The binder covers a patch of β-strands and adjoining loops on the ribosomal protein bS18 alanine N-acetyltransferase of Gammaproteobacteria, a surface that mixes nonpolar side chains with charged ones and exposed backbone. Every structure described here, and every gain, loss or tie in binding, is a computational estimate rather than a measurement.

Target: MPLIRSATPADIPAMLQIEQAANSHPWSEGTFSTCFGERYFNAVLMDDNDEVIGFYIGEKVAVEASLFNIGLLPEAQGKGYGQQLLQHFIAQAQDLGALDCWLEVRQSNANAIKLYEKCGFIQTGLRPGYYPTATGREDAILMALPLG

Starting 64-residue binder: QLTPEQDAAIIEAIKRRLKRNPIVLLLPNPDGGVEEVVLNADMSDEEVREAFRRYRPYLERLNQ

The two are predicted to dock like this:
């Protein structure tokens, strides 16, 4: 039985709980609801008790796959599960015929950037002031992974 | 930091993205300001490569 499975709209409550627990600026339920059209490929990570502990939201348009969101419950972090989710996203993007994967990440999120680089993502650019913070704004780093 | 193979592959990924959407980069000036560089499909391959060459070392320093 796979530890990672395709997500459905029934998983939105669990995704929202994870997002609210792990992200300083969480997505709304409405935003999650817009991500289940034909171009999306979303997944959840299940623990040994069949509970959702992580997720990603992926989009494929033409030859590009985009990682729009990835999250883990705080207690599930630091155990290699982020790498498992990201590798699953990459494999699904390849199976769907994508030539490249793209993502954006807060410049301050050093742990996520290290994870993305470990999985082969390369920093390609910046978007100044893209993300809000408590006191202002911070830059987004744009990253890409060519799939060959 | 990048191998020659990685460098070539990332330039090709950038070029594919530019066929659909421009990419906006902001590069620091030596004087402390920021220069907006817009990459688009009308640029030659060499123009794209030169802009990314200027951008990549700066970004790598920010994340060290």
């Amino acid at each position: 039985m796979p530890l990672i499975r395709s997500a459905t709209p029934a998983d939105i409550p669990a995704m929202l709980q994870i997002e609210q627990a792990a992200n300083s600026h969480p997505w709304s339920e409405g935003t999650f609801s817009t991500c289940f059209g034909e171009r999306y490929f979303n997944a959840v990570l299940m623990d040994d008790n069949d509970e959702v502990i992580g997720f990603y939201i992926g989009e494929k348009v033409a030859v590009e796959a985009s990682l729009f969101n990835i999250g883990l419950l705080p207690e599930a972090q630091g155990k290699g599960y982020g790498q498992q989710l990201l590798q699953h996203f990459i494999a699904q993007a390849q199976d769907l015929g994508a030539l490249d994967c793209w993502l954006e990440v807060r410049q301050s999120n050093a742990n996520a950037i290290k994870l993305y680089e470990k999985c082969g993502f390369i920093q390609t650019g910046l978007r100044p002031g893209y993300y809000p913070t408590a006191t202002g704004r911070e830059d987004a780093i744009l990253m890409a992974l060519p799939l060959g | 930091q990048l191998t020659p193979e990685q460098d070539a592959a990332i330039i090709e990924a950038i070029k594919r993205r530019l066929k659909r959407n421009p990419i906006v980069l902001l590069l620091p000036n030596p004087d402390g300001g920021v220069e907006e560089v817009v990459l688009n499909a009308d640029m030659s391959d060499e123009e794209v490569r030169e802009a990314f060459r200027r951008y990549r070392p700066y970004l790598e320093r920010l994340n060290q």

The binder lays its first helix across target I122, T124, P146, W102, D100 and E64. Its first strand reaches target P128, and its second helix meets target Q123 through L126. Each step is compared with the reference, the best design so far, which is initially the starting sequence.

With F52A, predicted binding to the target gets worse. Binder F52, in the second helix, only grazes target Q123 and T124, yet the alanine variant has no reliable docked position. Such light contact does not explain the loss, though the ring may help hold the binder's own fold together.

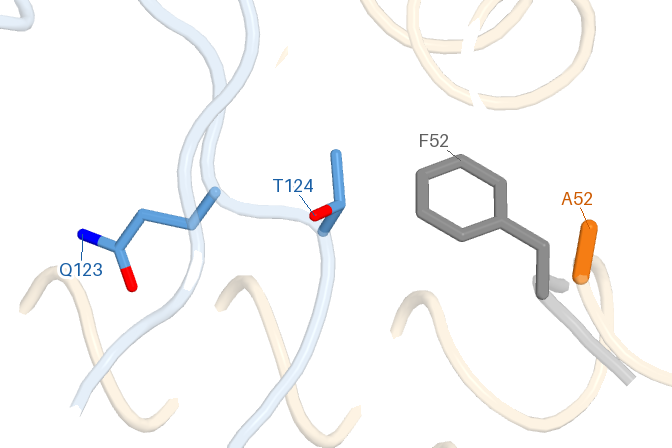
F52A overlaid on the reference pose near target Q123 and T124, with the old side chain gray, the new one orange and target residues blue. In every panel, a dashed line is a polar contact in that particular model; the description keeps to bonds found in a majority of the models.

Weaker binding is computed for A9L+I14Y+L25M. In the first helix, binder A9 rests against target P146 and I14 against T124, while L25 on the first strand skims T124 and G125. The variant cannot be placed with confidence. Larger helix side chains may crowd a close fit, but no single substitution can be blamed.

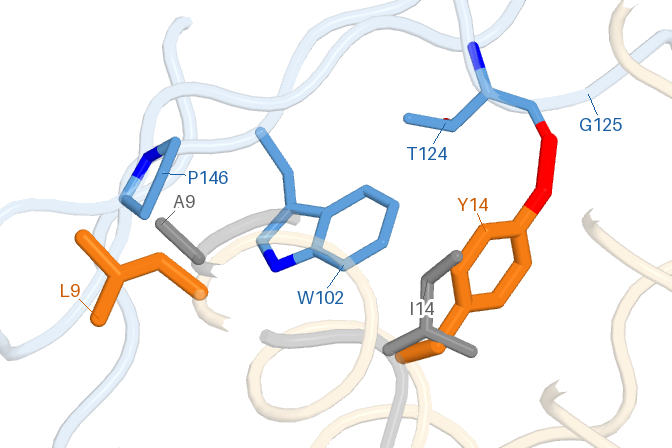
I14Y and A9L with target W102, T124, G125 and P146.

I10S is predicted to be detrimental to binding. Binder I10 projects from the first helix into a largely nonpolar patch formed by target I122, T124, A144 and P146. Serine is short and polar, probably leaving that patch uncovered, and the docking becomes uncertain.

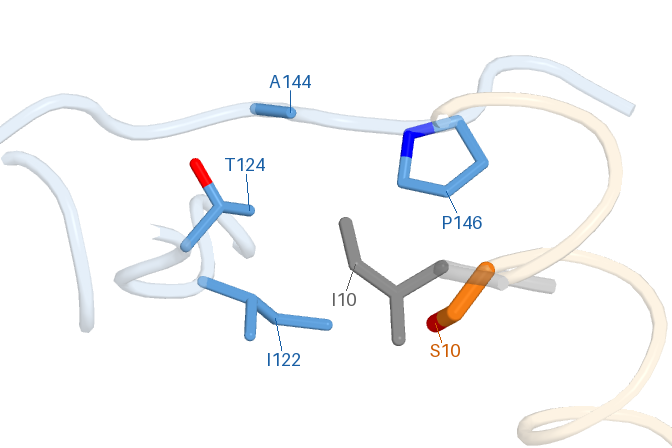
I10S overlaid on the reference pose, with target I122, T124, A144 and P146.

The calculations indicate that Q6V+R17K+R20K disfavors complex formation. Binder Q6 has no lasting target contact, but R17 and R20, late in the first helix, both form salt bridges with target E64. R17 also lies against target W102, close to the like charge of R127. The lysines keep the charge, yet no dependable pose emerges. Side-chain shape may matter here, although the Q6 substitution could also contribute.

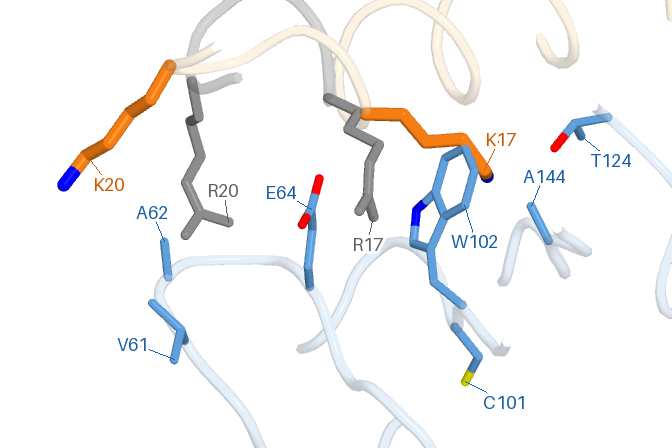
R17K and R20K overlaid on the reference pose, with target residues including E64 and W102.

I10A likely works against complex formation, according to the model. Alanine is nonpolar and suits a helix, but it cannot span target I122, T124, A144 and P146 as isoleucine does, and the binder finds no settled position. This suggests that serine's problem is at least partly its size.

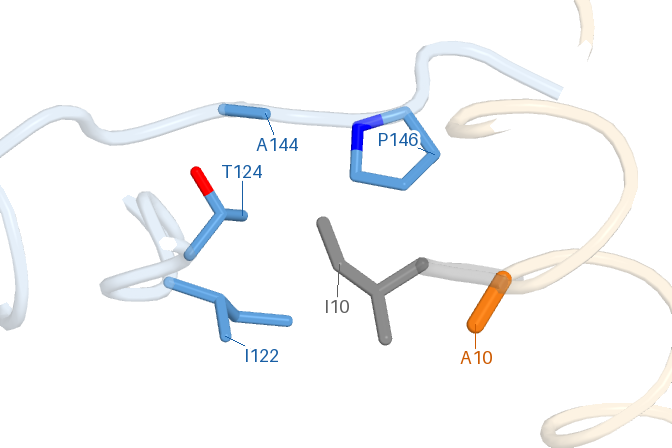
I10A overlaid on the reference pose, with target I122, T124, A144 and P146.

Relative to the reference, A13N+R17V+R20L makes a poorer predicted binder. Binder A13 sits against target D100, where asparagine needs more room, and neither valine nor leucine can replace the arginines' salt bridges to target E64. Any of these could account for the unresolved pose.

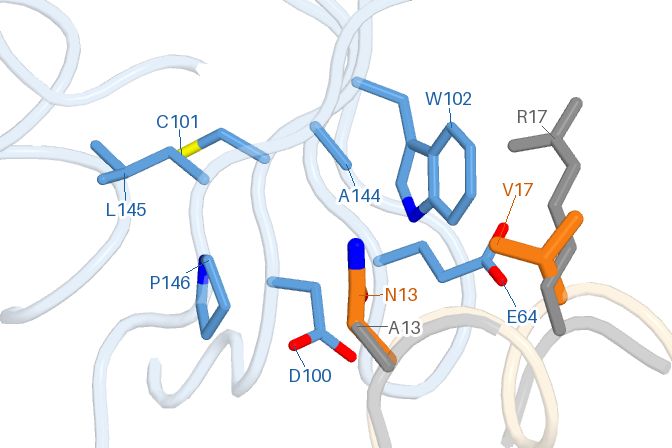
R17V and A13N overlaid on the reference pose, with target residues including E64, D100 and W102.

When it comes to R20I alone, modelled binding declines. Binder R20 both leans on target E64 and pairs with its charge. Isoleucine offers the carboxylate no polar partner, which plausibly explains why the complex is no longer well defined.

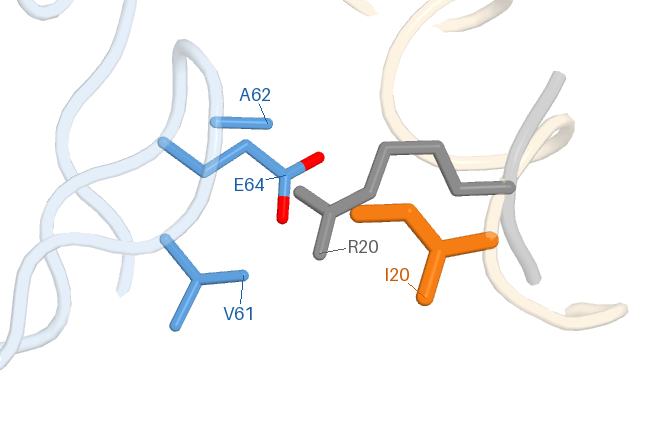
R20I overlaid on the reference pose, with target V61, A62 and E64.

For I10K, the computation gives weaker binding. Lysine has length, but it brings a charge to the patch around target I122 and A144, and no convincing pose results. Taken with serine and alanine, this suggests that binder position 10 needs both bulk and nonpolar character.

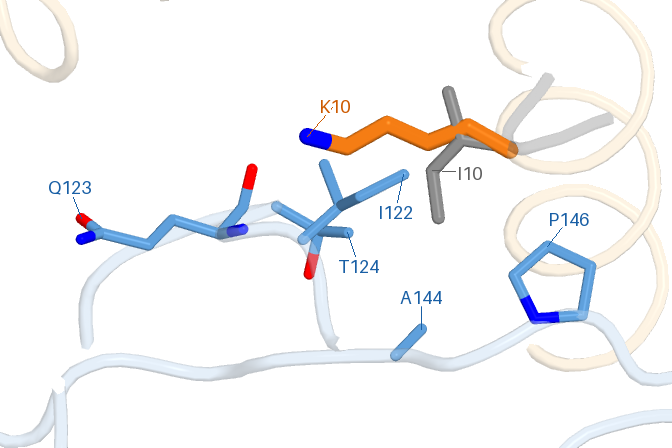
I10K overlaid on the reference pose, with target I122, Q123, T124, A144 and P146.

R17H is predicted to be strongly beneficial for binding. Arginine pairs with target E64 but sits near the positive charge of target R127. Histidine keeps the contact with W102, rests on E64, and hydrogen-bonds to both E64 and R127, with a backbone hydrogen bond to E64 as well. The backbone of binder P22 also gains a hydrogen bond to R127. A compact, mostly neutral ring probably relieves the repulsion while serving both charged neighbors. This variant becomes the reference.

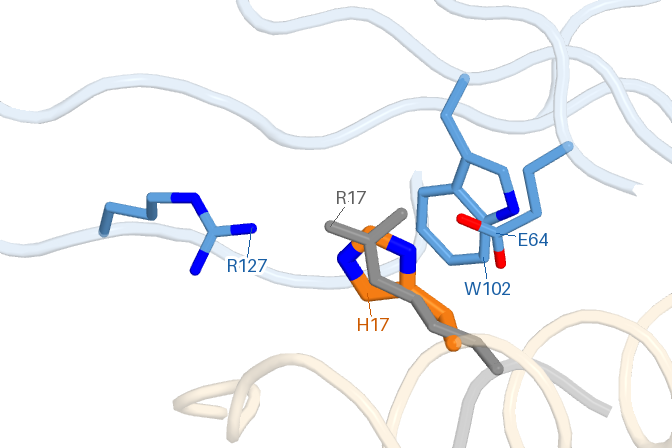
R17H with target E64, W102 and R127.

By calculation, L2H+A13V+H17F strongly disfavors complex formation. Binder L2, near the N-terminus, gives up a nonpolar side chain that touches target I122, and valine adds branching where A13 meets target D100. Phenylalanine keeps a ring at position 17 but cannot make histidine's side-chain hydrogen bonds. The placement becomes unreliable, and the cost cannot be divided among the substitutions.

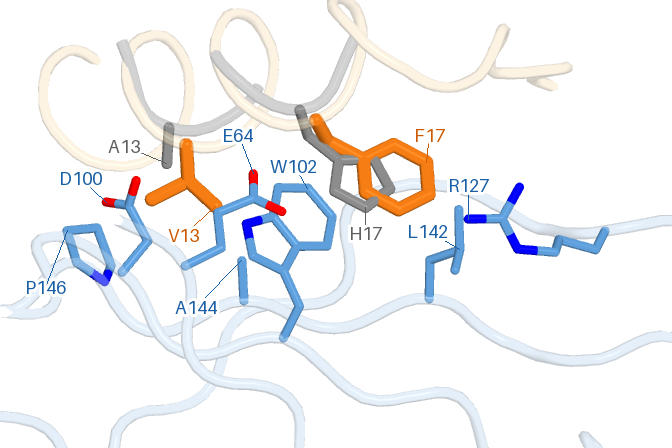
H17F and A13V overlaid on the reference pose, with target residues including E64, D100, W102 and R127.

R61L likely leaves complex formation about unaffected in the model. Binder R61, in the second helix, has no persistent contact, whereas leucine reaches target I122. Binder Y55 gains a hydrogen bond to the target G125 backbone, and binder P57 meets Q123. However, binder L2 loses I122, and I10 loses T124 and A144. The gains and losses appear to cancel, and R61 is retained.

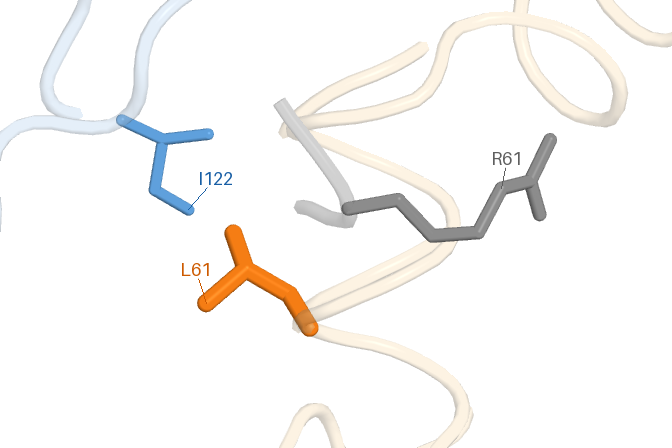
R61L beside target I122, with the earlier binder overlaid on the new pose.

Compared with the reference, L26R makes a better predicted binder. In the reference, binder L26 on the first strand lies against target L126. Arginine preserves that contact and adds a salt bridge to D139 in a target loop. Its long stem and charged tip seem well suited to a nonpolar spot with an acid nearby. R26 joins H17 in the reference.

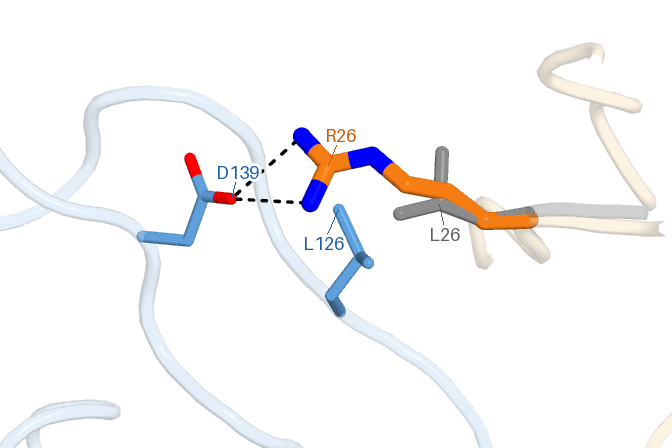
L26R with target L126 and D139.

With V24T, predicted binding stays about where it was. Binder V24, also on the first strand, makes a backbone-to-backbone hydrogen bond with target L126 and sits against L126 and P128. Threonine has a similar branched shape and keeps these contacts, with no evident benefit from its hydroxyl. The reference is unchanged.

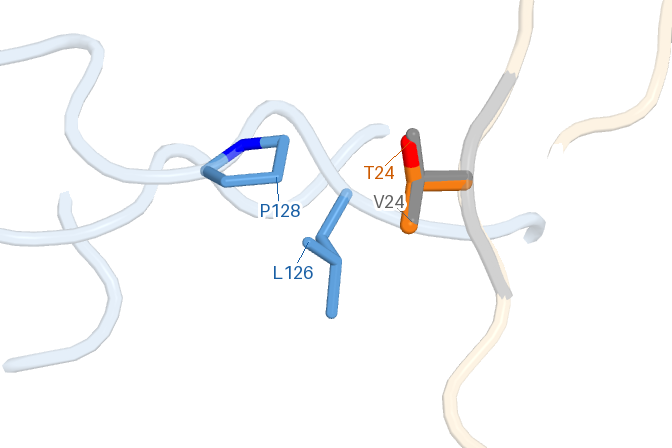
V24T with target L126 and P128.

Essentially unaltered binding is computed for E36Q. Binder position 36, on the second strand, only brushes target P128 with either side chain, so its charge appears to matter little. The substitution is not kept.

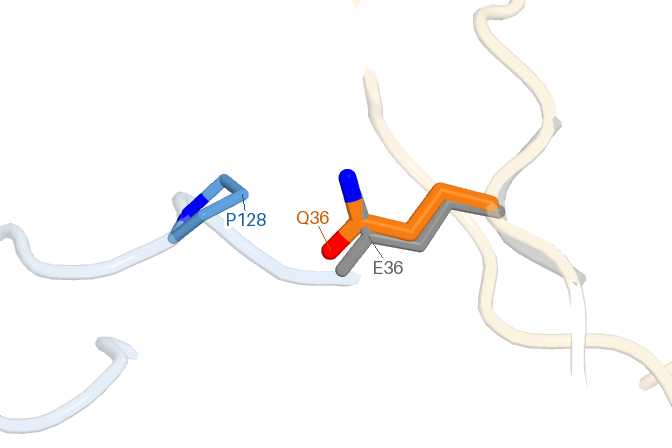
E36Q with target P128.

R16I is predicted to be highly detrimental to binding. Binder R16, in the first helix, lies along target L99 and forms a salt bridge with D100. Isoleucine keeps only the nonpolar character, and the model cannot settle on a complex. As at position 20, losing the partner of a target acid is a plausible cause.

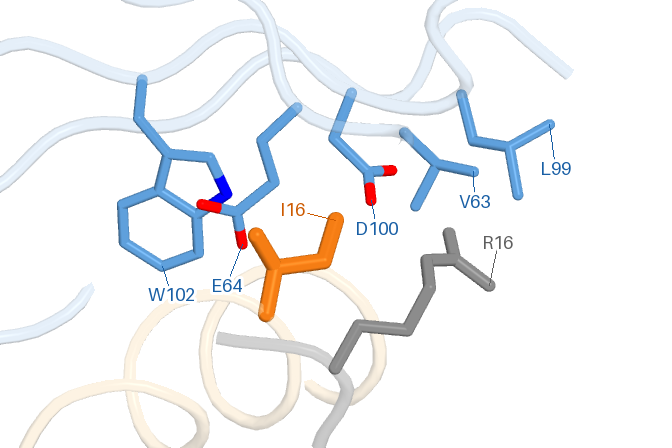
R16I overlaid on the reference pose, with target V63, E64, L99, D100 and W102.

The calculations indicate that V24T+D42A+P57A favors complex formation. Binder T24 keeps valine's contacts with target L126 and P128. Neither position 42, in a loop, nor position 57, in the second helix, touches the target consistently before or after, although binder R20 newly rests on target V61. Since V24T alone is neutral, the gain seems to need at least one of the alanines. The contacts do not show why, though replacing a helical proline could steady the fold. All three substitutions are carried forward.

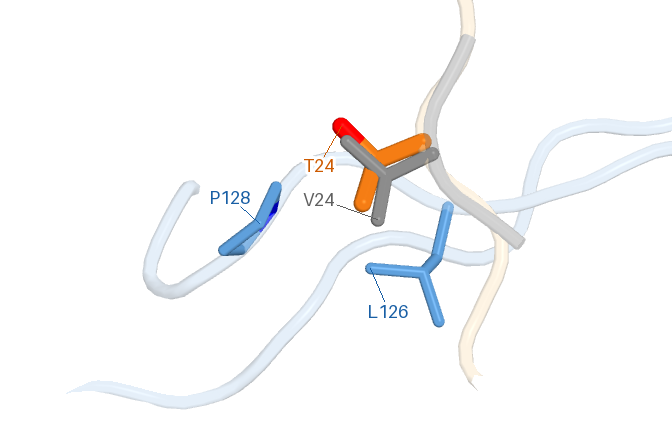
V24T with target L126 and P128.

The best design overall carries R17H+V24T+L26R+D42A+P57A. It is predicted to bind far better than the starting sequence, with a confidently modelled interface.

Final binder: QLTPEQDAAIIEAIKRHLKRNPITLRLPNPDGGVEEVVLNAAMSDEEVREAFRRYRAYLERLNQ

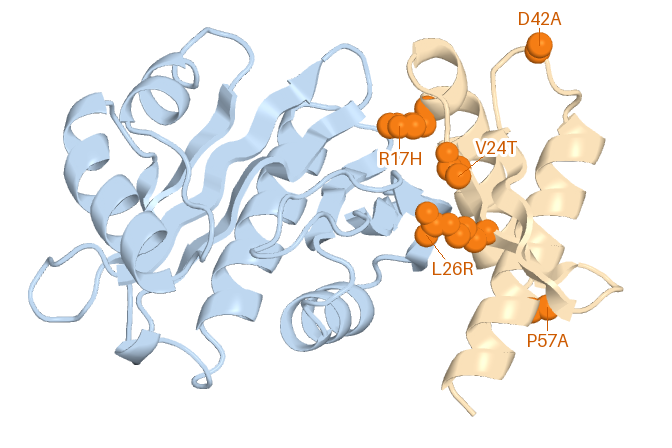
The whole final complex, with the target pale blue, the binder pale orange and side chains that differ from the start shown as orange spheres.

For this target, the predictions favor a first helix that combines nonpolar coverage with well-placed polar groups. Binder position 10 wants a bulky hydrophobe such as isoleucine over target I122, T124, A144 and P146. Arginines at binder positions 16 and 20 pair with target D100 and E64, and histidine is the best residue tried at position 17, between target E64, W102 and R127. The small alanines at binder positions 9 and 13 are worth keeping, though they are only tested in combinations.

Beyond that helix, the favored design pairs the backbone of binder position 24 with target L126, using valine or threonine, and extends arginine from position 26 to target D139. Binder F52, Y55 and L59 cover target Q123 through G125, and F52 is best left large despite its modest contact.

The predictions argue against small or charged residues at binder position 10, against replacing the arginines at 16 and 20 with hydrophobes, and probably against a positive charge beside target R127. They also give little reason to add a peripheral contact if existing ones are lost in exchange.